A protein surface built from helices poses an awkward chemical problem. Its backbone hydrogen bonds are largely spoken for, so a binder must work mainly with side chains, matching greasy ones and charged ones at once. The target here was a four-helix bundle copper-binding protein from the Terrabacteria group, and the binder was a 119-residue nanobody. Every structure and every gain or loss in binding was computed, and none was checked by experiment.

The target sequence was: MSVTAKMLATRPVAVGQADREALVSCLDQVLECAQACTVCADACLAEEQVAELRRCIRTDLNCADVCHATARVLSRFTGEDADLVRDVLETCATVCLACGAECERHASMHEHCAVCAEACRNCADACQALLATLA

The starting nanobody was: QVKLEESGGGLVQAGRSLRLSCAASEHISHYLYIGWFRQAPGKERESVAVIHTVRNRTSYADSVKGRFTISRDNAKKTLYLQMNSLKPEDTAVYYCAAFIPDDEEFASWGQGTQVTVSS

Predicted structure:
Amino acid sequence: MSVTAKMLATRPVAVGQADREALVSCLDQVLECAQACTVCADACLAEEQVAELRRCIRTDLNCADVCHATARVLSRFTGEDADLVRDVLETCATVCLACGAECERHASMHEHCAVCAEACRNCADACQALLATLA
Amino acid sequence: QVKLEESGGGLVQAGRSLRLSCAASEHISHYLYIGWFRQAPGKERESVAVIHTVRNRTSYADSVKGRFTISRDNAKKTLYLQMNSLKPEDTAVYYCAAFIPDDEEFASWGQGTQVTVSS
Repeated sequence: MSVTAKMLATRPVAVGQADREALVSCLDQVLECAQACTVCADACLAEEQVAELRRCIRTDLNCADVCHATARVLSRFTGEDADLVRDVLETCATVCLACGAECERHASMHEHCAVCAEACRNCADACQALLATLA
Repeated sequence: QVKLEESGGGLVQAGRSLRLSCAASEHISHYLYIGWFRQAPGKERESVAVIHTVRNRTSYADSVKGRFTISRDNAKKTLYLQMNSLKPEDTAVYYCAAFIPDDEEFASWGQGTQVTVSS
């Protein structure tokens, strides 16, 4: 059981068990995506073809920022304010899908873009899975 | 890049129904929009029905509202179009597409399936 899972299971106010599993997965994926996008943006800056990577860099930085904010909001989610949390998740999933698509355009030339694209897709999947539990 | 393959088209009498399927090589939830488009001879391709995958919202062209229903099965990587009460003006090549918002020009398109509605 991850530290995320232990923290959410032991806090004094918690969501139901089924929702907790989706919440833990989403938190872990959002943080991993934020890290991947942060590294990928910097890796893009180091490429000789950096001028062709400007959109990718900006998209990575935006995705990293949204994922970091989303992680903080989700860490406080107890089932209250679900409409607000839904809006945050929809924004995060949207940004992750856009970032994943942009990174994929460069994936054959730059392996760090391929890794980041997959992290973005996994994060979007986790956001969508959590959204499905909020009905 | 996702590969899309449509099926289920054919010749059908007006007033009858057809169900189109679109098989995708990747998870269709990896695209913000997935949907059906059509192109009649001599006309521009037009949107028929689209799902916003994150919000799980559907939109329909006015000409098909109430008659057509779009749906998906994420586990099977399949998009469907149920076409009821078909009219001769529905005759077209129907295309499945997957794309990201604000950038339809980078959409992945299927090869299309012909639907012909006889009067």

We will number residues sequentially along each chain, and every swap belongs to the binder. In the starting model, His30 in the first binding loop, CDR1, hydrogen-bonded to target Asp125, and Leu32 rested against target Thr94. In CDR2, Val54 met target Glu90 and Ala93, while binder Arg55 formed a salt bridge with that glutamate. In CDR3, Ile100 lay on target Ala98 and Ala101.

The first mutant combined Ser29→Arg in CDR1 with Glu105→Tyr in CDR3. The serine had only grazed target Leu97 and Gln128, and the glutamate had no lasting partner. The predicted binding outcome, compared with the start, was a gain, so this mutant became the parent, the best design so far and the base for further swaps. Arg29 formed a salt bridge with target Asp125, while Tyr105 found no steady contact. The new charge pair was a plausible cause, although the swaps were not tested separately.

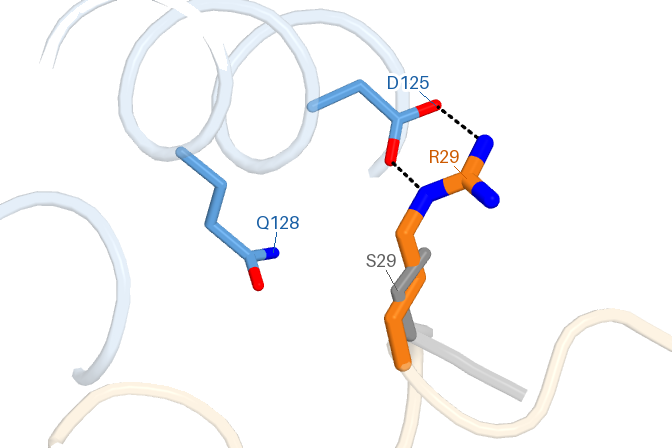
Ser29→Arg beside target Asp125 and Gln128, with the old side chain gray, the new one orange and target residues blue. Dashes in these pictures mark polar contacts in a single prediction; a bond that most other predictions lack is treated as absent in the text.

Next came His30→Phe and Leu32→Val, both in CDR1. The histidine had touched target Leu97, Arg121 and Asp125, hydrogen-bonding to the aspartate, and the leucine had touched target Thr94. Grafting the pair onto the parent improved its predicted grip, and both were kept. Phe30 lay against target Arg121, Val32 met target Thr94, Leu97 and Ala98, and binder Tyr31 picked up target Ala101. Better nonpolar packing may have outweighed the lost hydrogen bond.

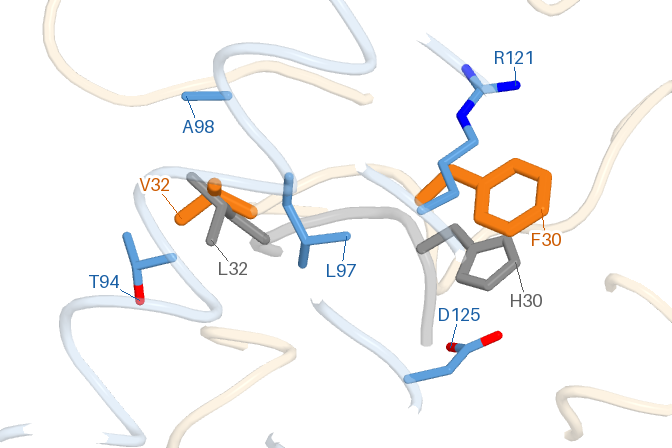
His30→Phe and Leu32→Val with target Thr94, Leu97, Ala98, Arg121 and Asp125.

In the same loop, Arg29→His and Tyr31→Leu replaced the residues that bridged to target Asp125 and leaned on target Ala101. When these were introduced, what we saw was looser predicted binding, and the parent stayed. His29 only brushed the target, and Leu31 held no steady contact. Histidine is shorter than arginine and usually neutral, which could explain the missing salt bridge, but either swap might have been costly.

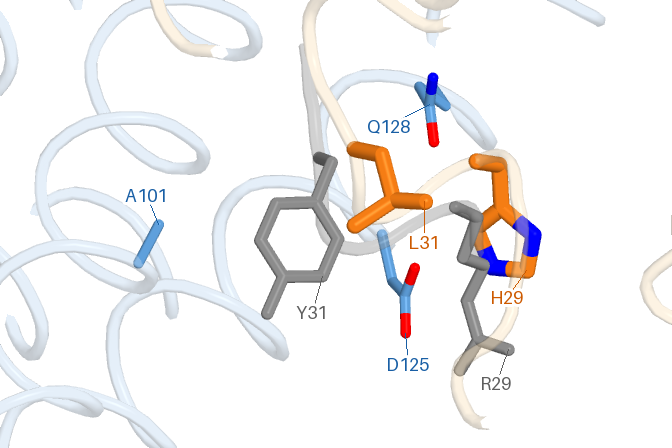
Arg29→His and Tyr31→Leu with target Ala101, Asp125 and Gln128.

Over in CDR2, Arg55→Ser replaced a side chain that both lay against target Glu90 and paired with its charge. In terms of predicted binding, this was an improvement, and it was carried forward. Ser55 hydrogen-bonded to the same glutamate, and the nanobody shifted. Arg29 traded target Asp125 for Glu118 and gained a backbone hydrogen bond with target Arg121. Phe30 added target Leu97, while Tyr31 and Val32 let go of target Ala101 and Ala98, respectively. The smaller residue may have let the whole interface settle more comfortably.

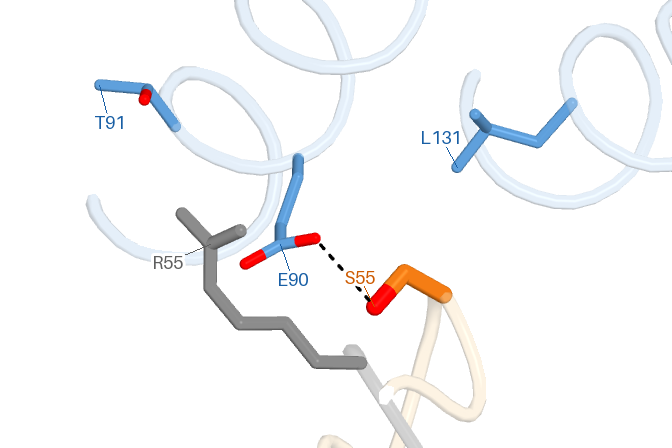
Arg55→Ser with target Glu90, Thr91 and Leu131.

Phe30→Asn then came with Tyr105→Arg. By now the phenylalanine lay among target Leu97, Gly100, Ala101, Glu104, Ala117 and Arg121, and the tyrosine rested on the target's own Arg105. Against the parent, the predicted binding outcome was a large loss, and both were dropped. The mutant could not be placed reliably, so there were no contacts to read. A small amide would probably fill the ring's space poorly, and the new arginine might have repelled the target's.

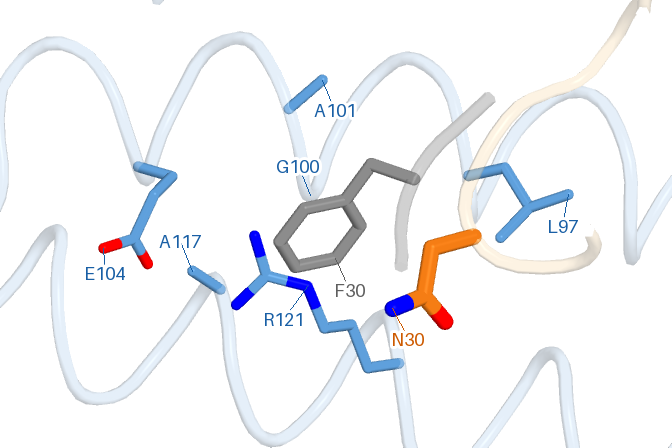
Phe30→Asn with target Leu97, Gly100, Ala101, Glu104, Ala117 and Arg121.

Ile34→Met in CDR1 and Ala107→Gly in CDR3 changed residues with no regular hold on the target. Grafting them onto the parent left its modelled grip about the same, and they were not kept. Neither new residue engaged the target. Some contacts moved elsewhere, with binder His52 going from target Glu90 to Thr94, but those exchanges apparently balanced out.

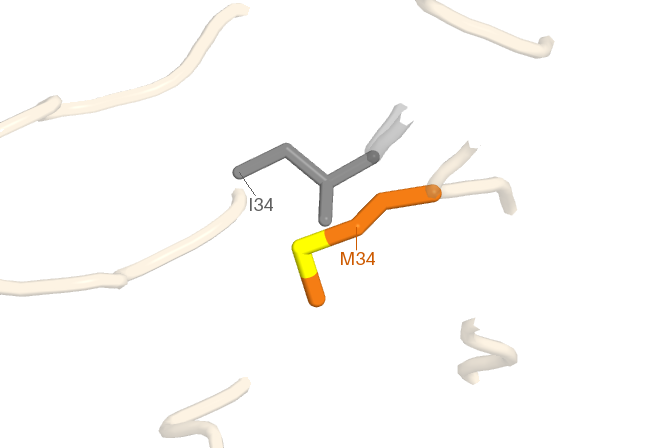
Ile34→Met, with no target residue near enough to be drawn.

Another mutant joined Thr53→Val in CDR2 to Phe106→Gly in CDR3. The threonine had skimmed target Leu97 and Gln128, and the phenylalanine had sat on target Ala101. With both introduced, we saw tighter predicted binding, and this became the parent. Gly106 only grazed target Arg105, but backbone hydrogen bonds appeared between Val53 and target Gln128 and between Tyr105 and target Arg105. Ser55 gave up its hydrogen bond to target Glu90. The loops may have seated better, though neither swap could be credited alone.

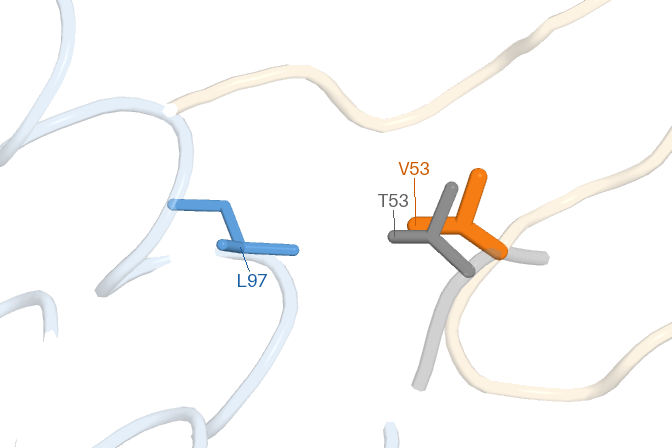
Thr53→Val beside target Leu97.

Val54→Arg and Asp103→Trp followed. The valine had nestled against target Glu90 and Ala93, while the aspartate, in CDR3, had formed salt bridges with target Arg55 and Arg105 despite the nearby negative charge of target Glu102. For predicted binding, this was a long step backward, and the parent stood. No trustworthy arrangement of the complex emerged. Crowding at position 54 and the removal of the charge at 103 were both reasonable suspects.

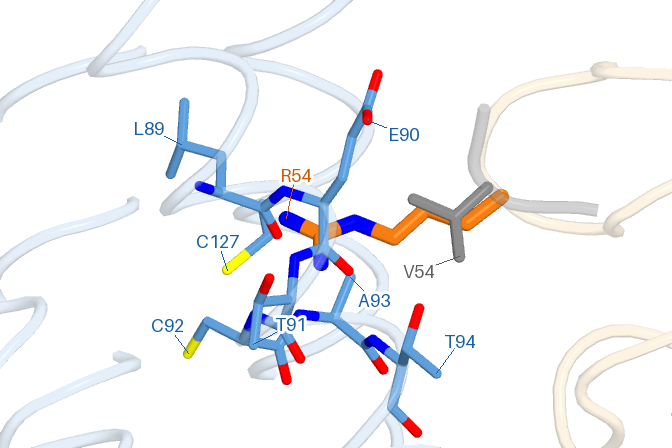
Val54→Arg laid onto the parent's pose, with target residues including Glu90, Ala93 and Thr94.

Arg29→Thr was paired with Tyr105→Val. In this parent, the arginine bridged to target Glu104 and Glu118 and had its backbone hydrogen bond with target Arg121, while the tyrosine held target Arg105. The computed binding outcome relative to the parent was a loss, so neither was retained. Thr29 managed a hydrogen bond to target Glu104, and Val105 had no stable contact. A short neutral side chain was probably a poor substitute for the salt bridges, though the valine may have contributed.

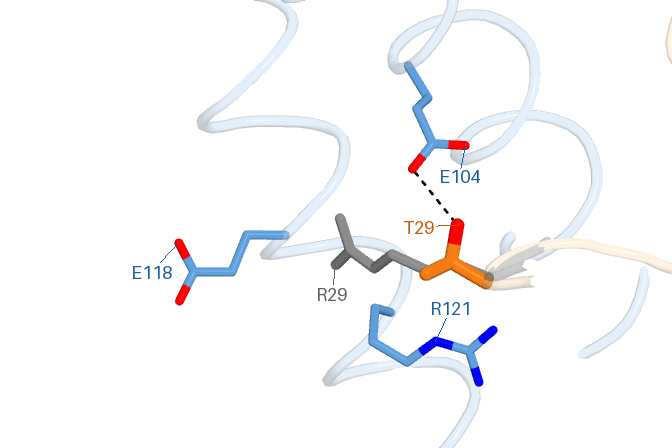
Arg29→Thr with target Glu104, Glu118 and Arg121.

Val54→Tyr, on its own, placed an aromatic ring where valine had met target Glu90 and Ala93. Grafting it onto the parent greatly loosened the predicted grip, and it was discarded. Tyr54 touched target Ala93, Leu97 and Gln128, but binder His52 lost its hydrogen bond and packing with target Thr94, and Val53 lost its bond to target Gln128. The ring seemed to fit only by displacing its neighbors, consistent with the crowding suspected for arginine.

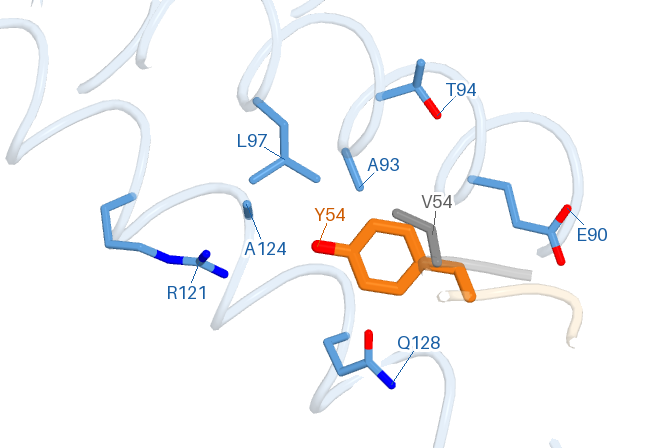
Val54→Tyr with target residues including Glu90, Ala93, Thr94, Leu97 and Gln128.

Tyr105→Glu restored the starting residue where tyrosine had lain against target Arg105 and made a backbone hydrogen bond with it. Once it was introduced, we saw roughly steady predicted binding, and the parent kept its tyrosine. Glu105 found no lasting partner, and the contacts of Val53 with target Gln128 and Ser55 with target Glu90 lapsed. Apparently neither these nor the tyrosine's contacts were essential.

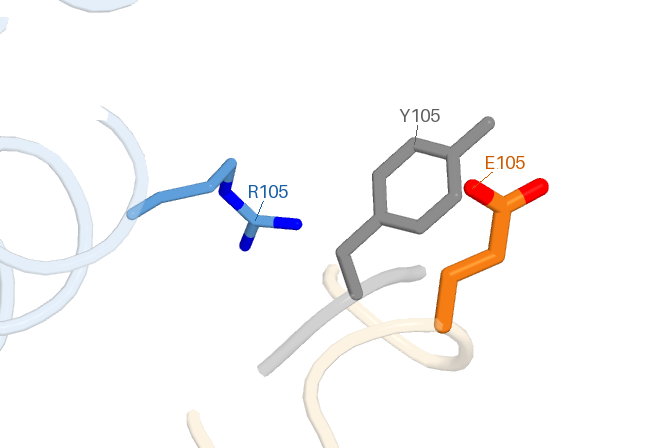
Tyr105→Glu beside target Arg105.

Arg29→Asp and Phe30→Asp changed both the arginine that paired with target Glu104 and Glu118 and the ring lodged between target Leu97 and Arg121, which now also reached target Cys120. In terms of expected binding, this was a step backward, and the parent remained. Both aspartates only skimmed target Leu97, with Asp30 also brushing target Arg121, and the CDR2 contacts rearranged. Negative charges probably suited neither the glutamates nor the largely nonpolar patch.

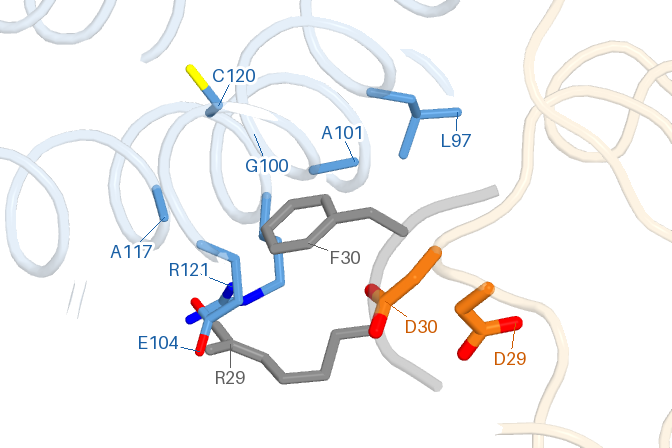
Arg29→Asp and Phe30→Asp with target residues including Leu97, Glu104, Cys120 and Arg121.

In CDR3, Ile100→Phe altered the residue lying over target Ala98 and Ala101. The predicted binding outcome, set against the parent, was a loss, and isoleucine stayed. Phe100 touched the same alanines, but His52 left target Thr94, and target Arg55 exchanged its salt bridge with binder Asp103 for one with binder Glu104. The larger ring may have disturbed the surrounding fit without finding new partners of its own.

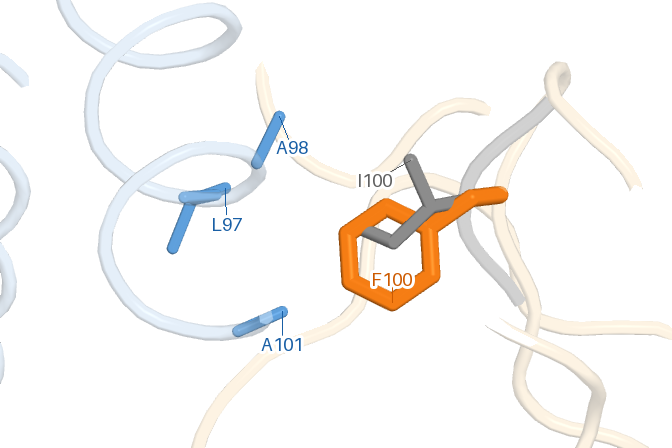
Ile100→Phe with target Leu97, Ala98 and Ala101.

Back in CDR1, Arg29→Tyr changed only the residue that held target Glu104, Glu118 and Arg121. Grafting it onto the parent sharply loosened the computed grip, so arginine stayed. Tyr29 merely brushed target Arg121, and the backbone hydrogen bonds of binder Val53 and Tyr105 disappeared. The neutral ring probably could not make up for the missing salt bridges.

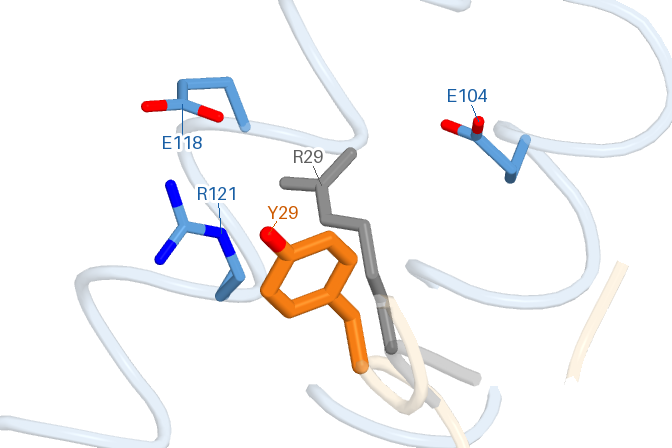
Arg29→Tyr with target Glu104, Glu118 and Arg121.

Asp102→Ile arrived together with Tyr105→Glu, both in CDR3. The aspartate had lightly touched target Arg55, and the tyrosine had engaged target Arg105. With these introduced, we saw looser predicted binding, and they were set aside. Ile102 made a backbone hydrogen bond with target Arg55 and Glu105 a salt bridge with target Arg105, while Val53 lost its bond to target Gln128. Since Tyr105→Glu alone had changed little, suspicion fell on the isoleucine or the combination, but the contacts did not explain the loss.

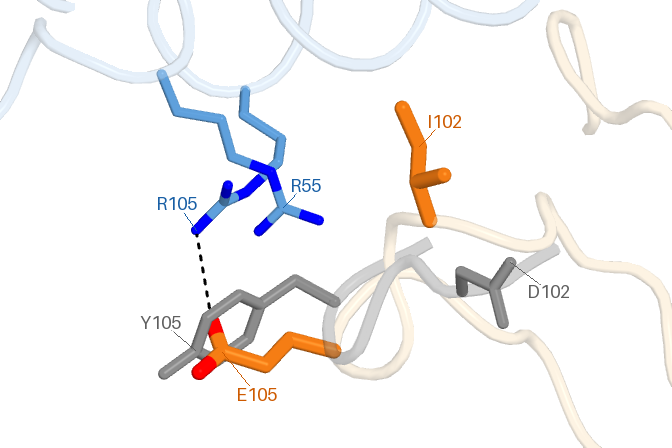
Asp102→Ile and Tyr105→Glu with target Arg55 and Arg105.

Arg29→Ser and Phe30→His put the starting residues where arginine had paired with the target glutamates and phenylalanine had covered the patch around target Leu97. For predicted binding, this was a large step backward, and the parent stood. Both new residues only grazed target Leu97, His30 also skimmed target Arg121, and the CDR2 contacts shifted. Giving up the salt bridges and the ring's packing together was the likely cost.

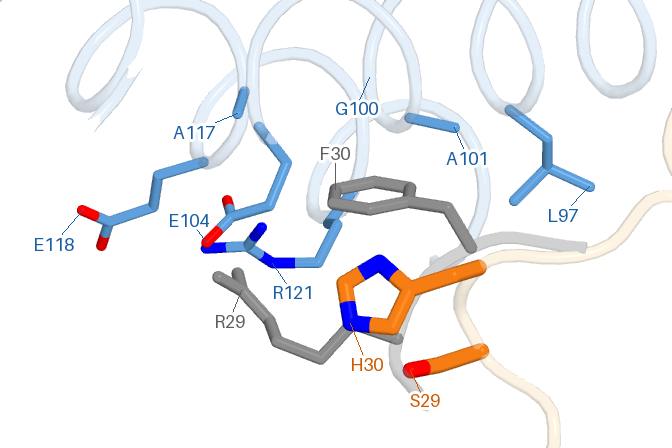
Arg29→Ser and Phe30→His with target residues including Leu97, Glu104, Glu118 and Arg121.

The best design therefore carried Ser29→Arg, His30→Phe, Leu32→Val, Thr53→Val, Arg55→Ser, Glu105→Tyr and Phe106→Gly. It was predicted to bind far better than the start, with a confidently modelled interface.

Its sequence was: QVKLEESGGGLVQAGRSLRLSCAASEHIRFYVYIGWFRQAPGKERESVAVIHVVSNRTSYADSVKGRFTISRDNAKKTLYLQMNSLKPEDTAVYYCAAFIPDDEYGASWGQGTQVTVSS

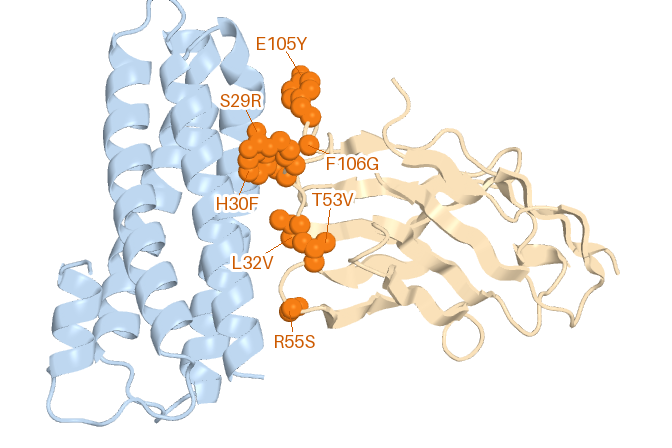
The whole final complex, with the target pale blue, the binder pale orange and the side chains that differ from the start as orange spheres.

So what did this target want? In CDR1, the predictions favored a long positive side chain at binder position 29, reaching target Glu104 and Glu118, and a nonpolar ring at 30, between target Leu97 and Arg121. In CDR2, they favored compact residues at 54 and 55 against target Glu90, which also paired with binder Arg57, while binder Val32 and His52 held target Thr94. In CDR3, they favored aliphatic isoleucine at 100 and possibly a negative charge at 103, facing target Arg55 and Arg105, whereas binder position 105 accepted either tyrosine or glutamate. They argued against neutral or acidic residues at 29, polar ones at 30, and extra bulk at 54 or 100.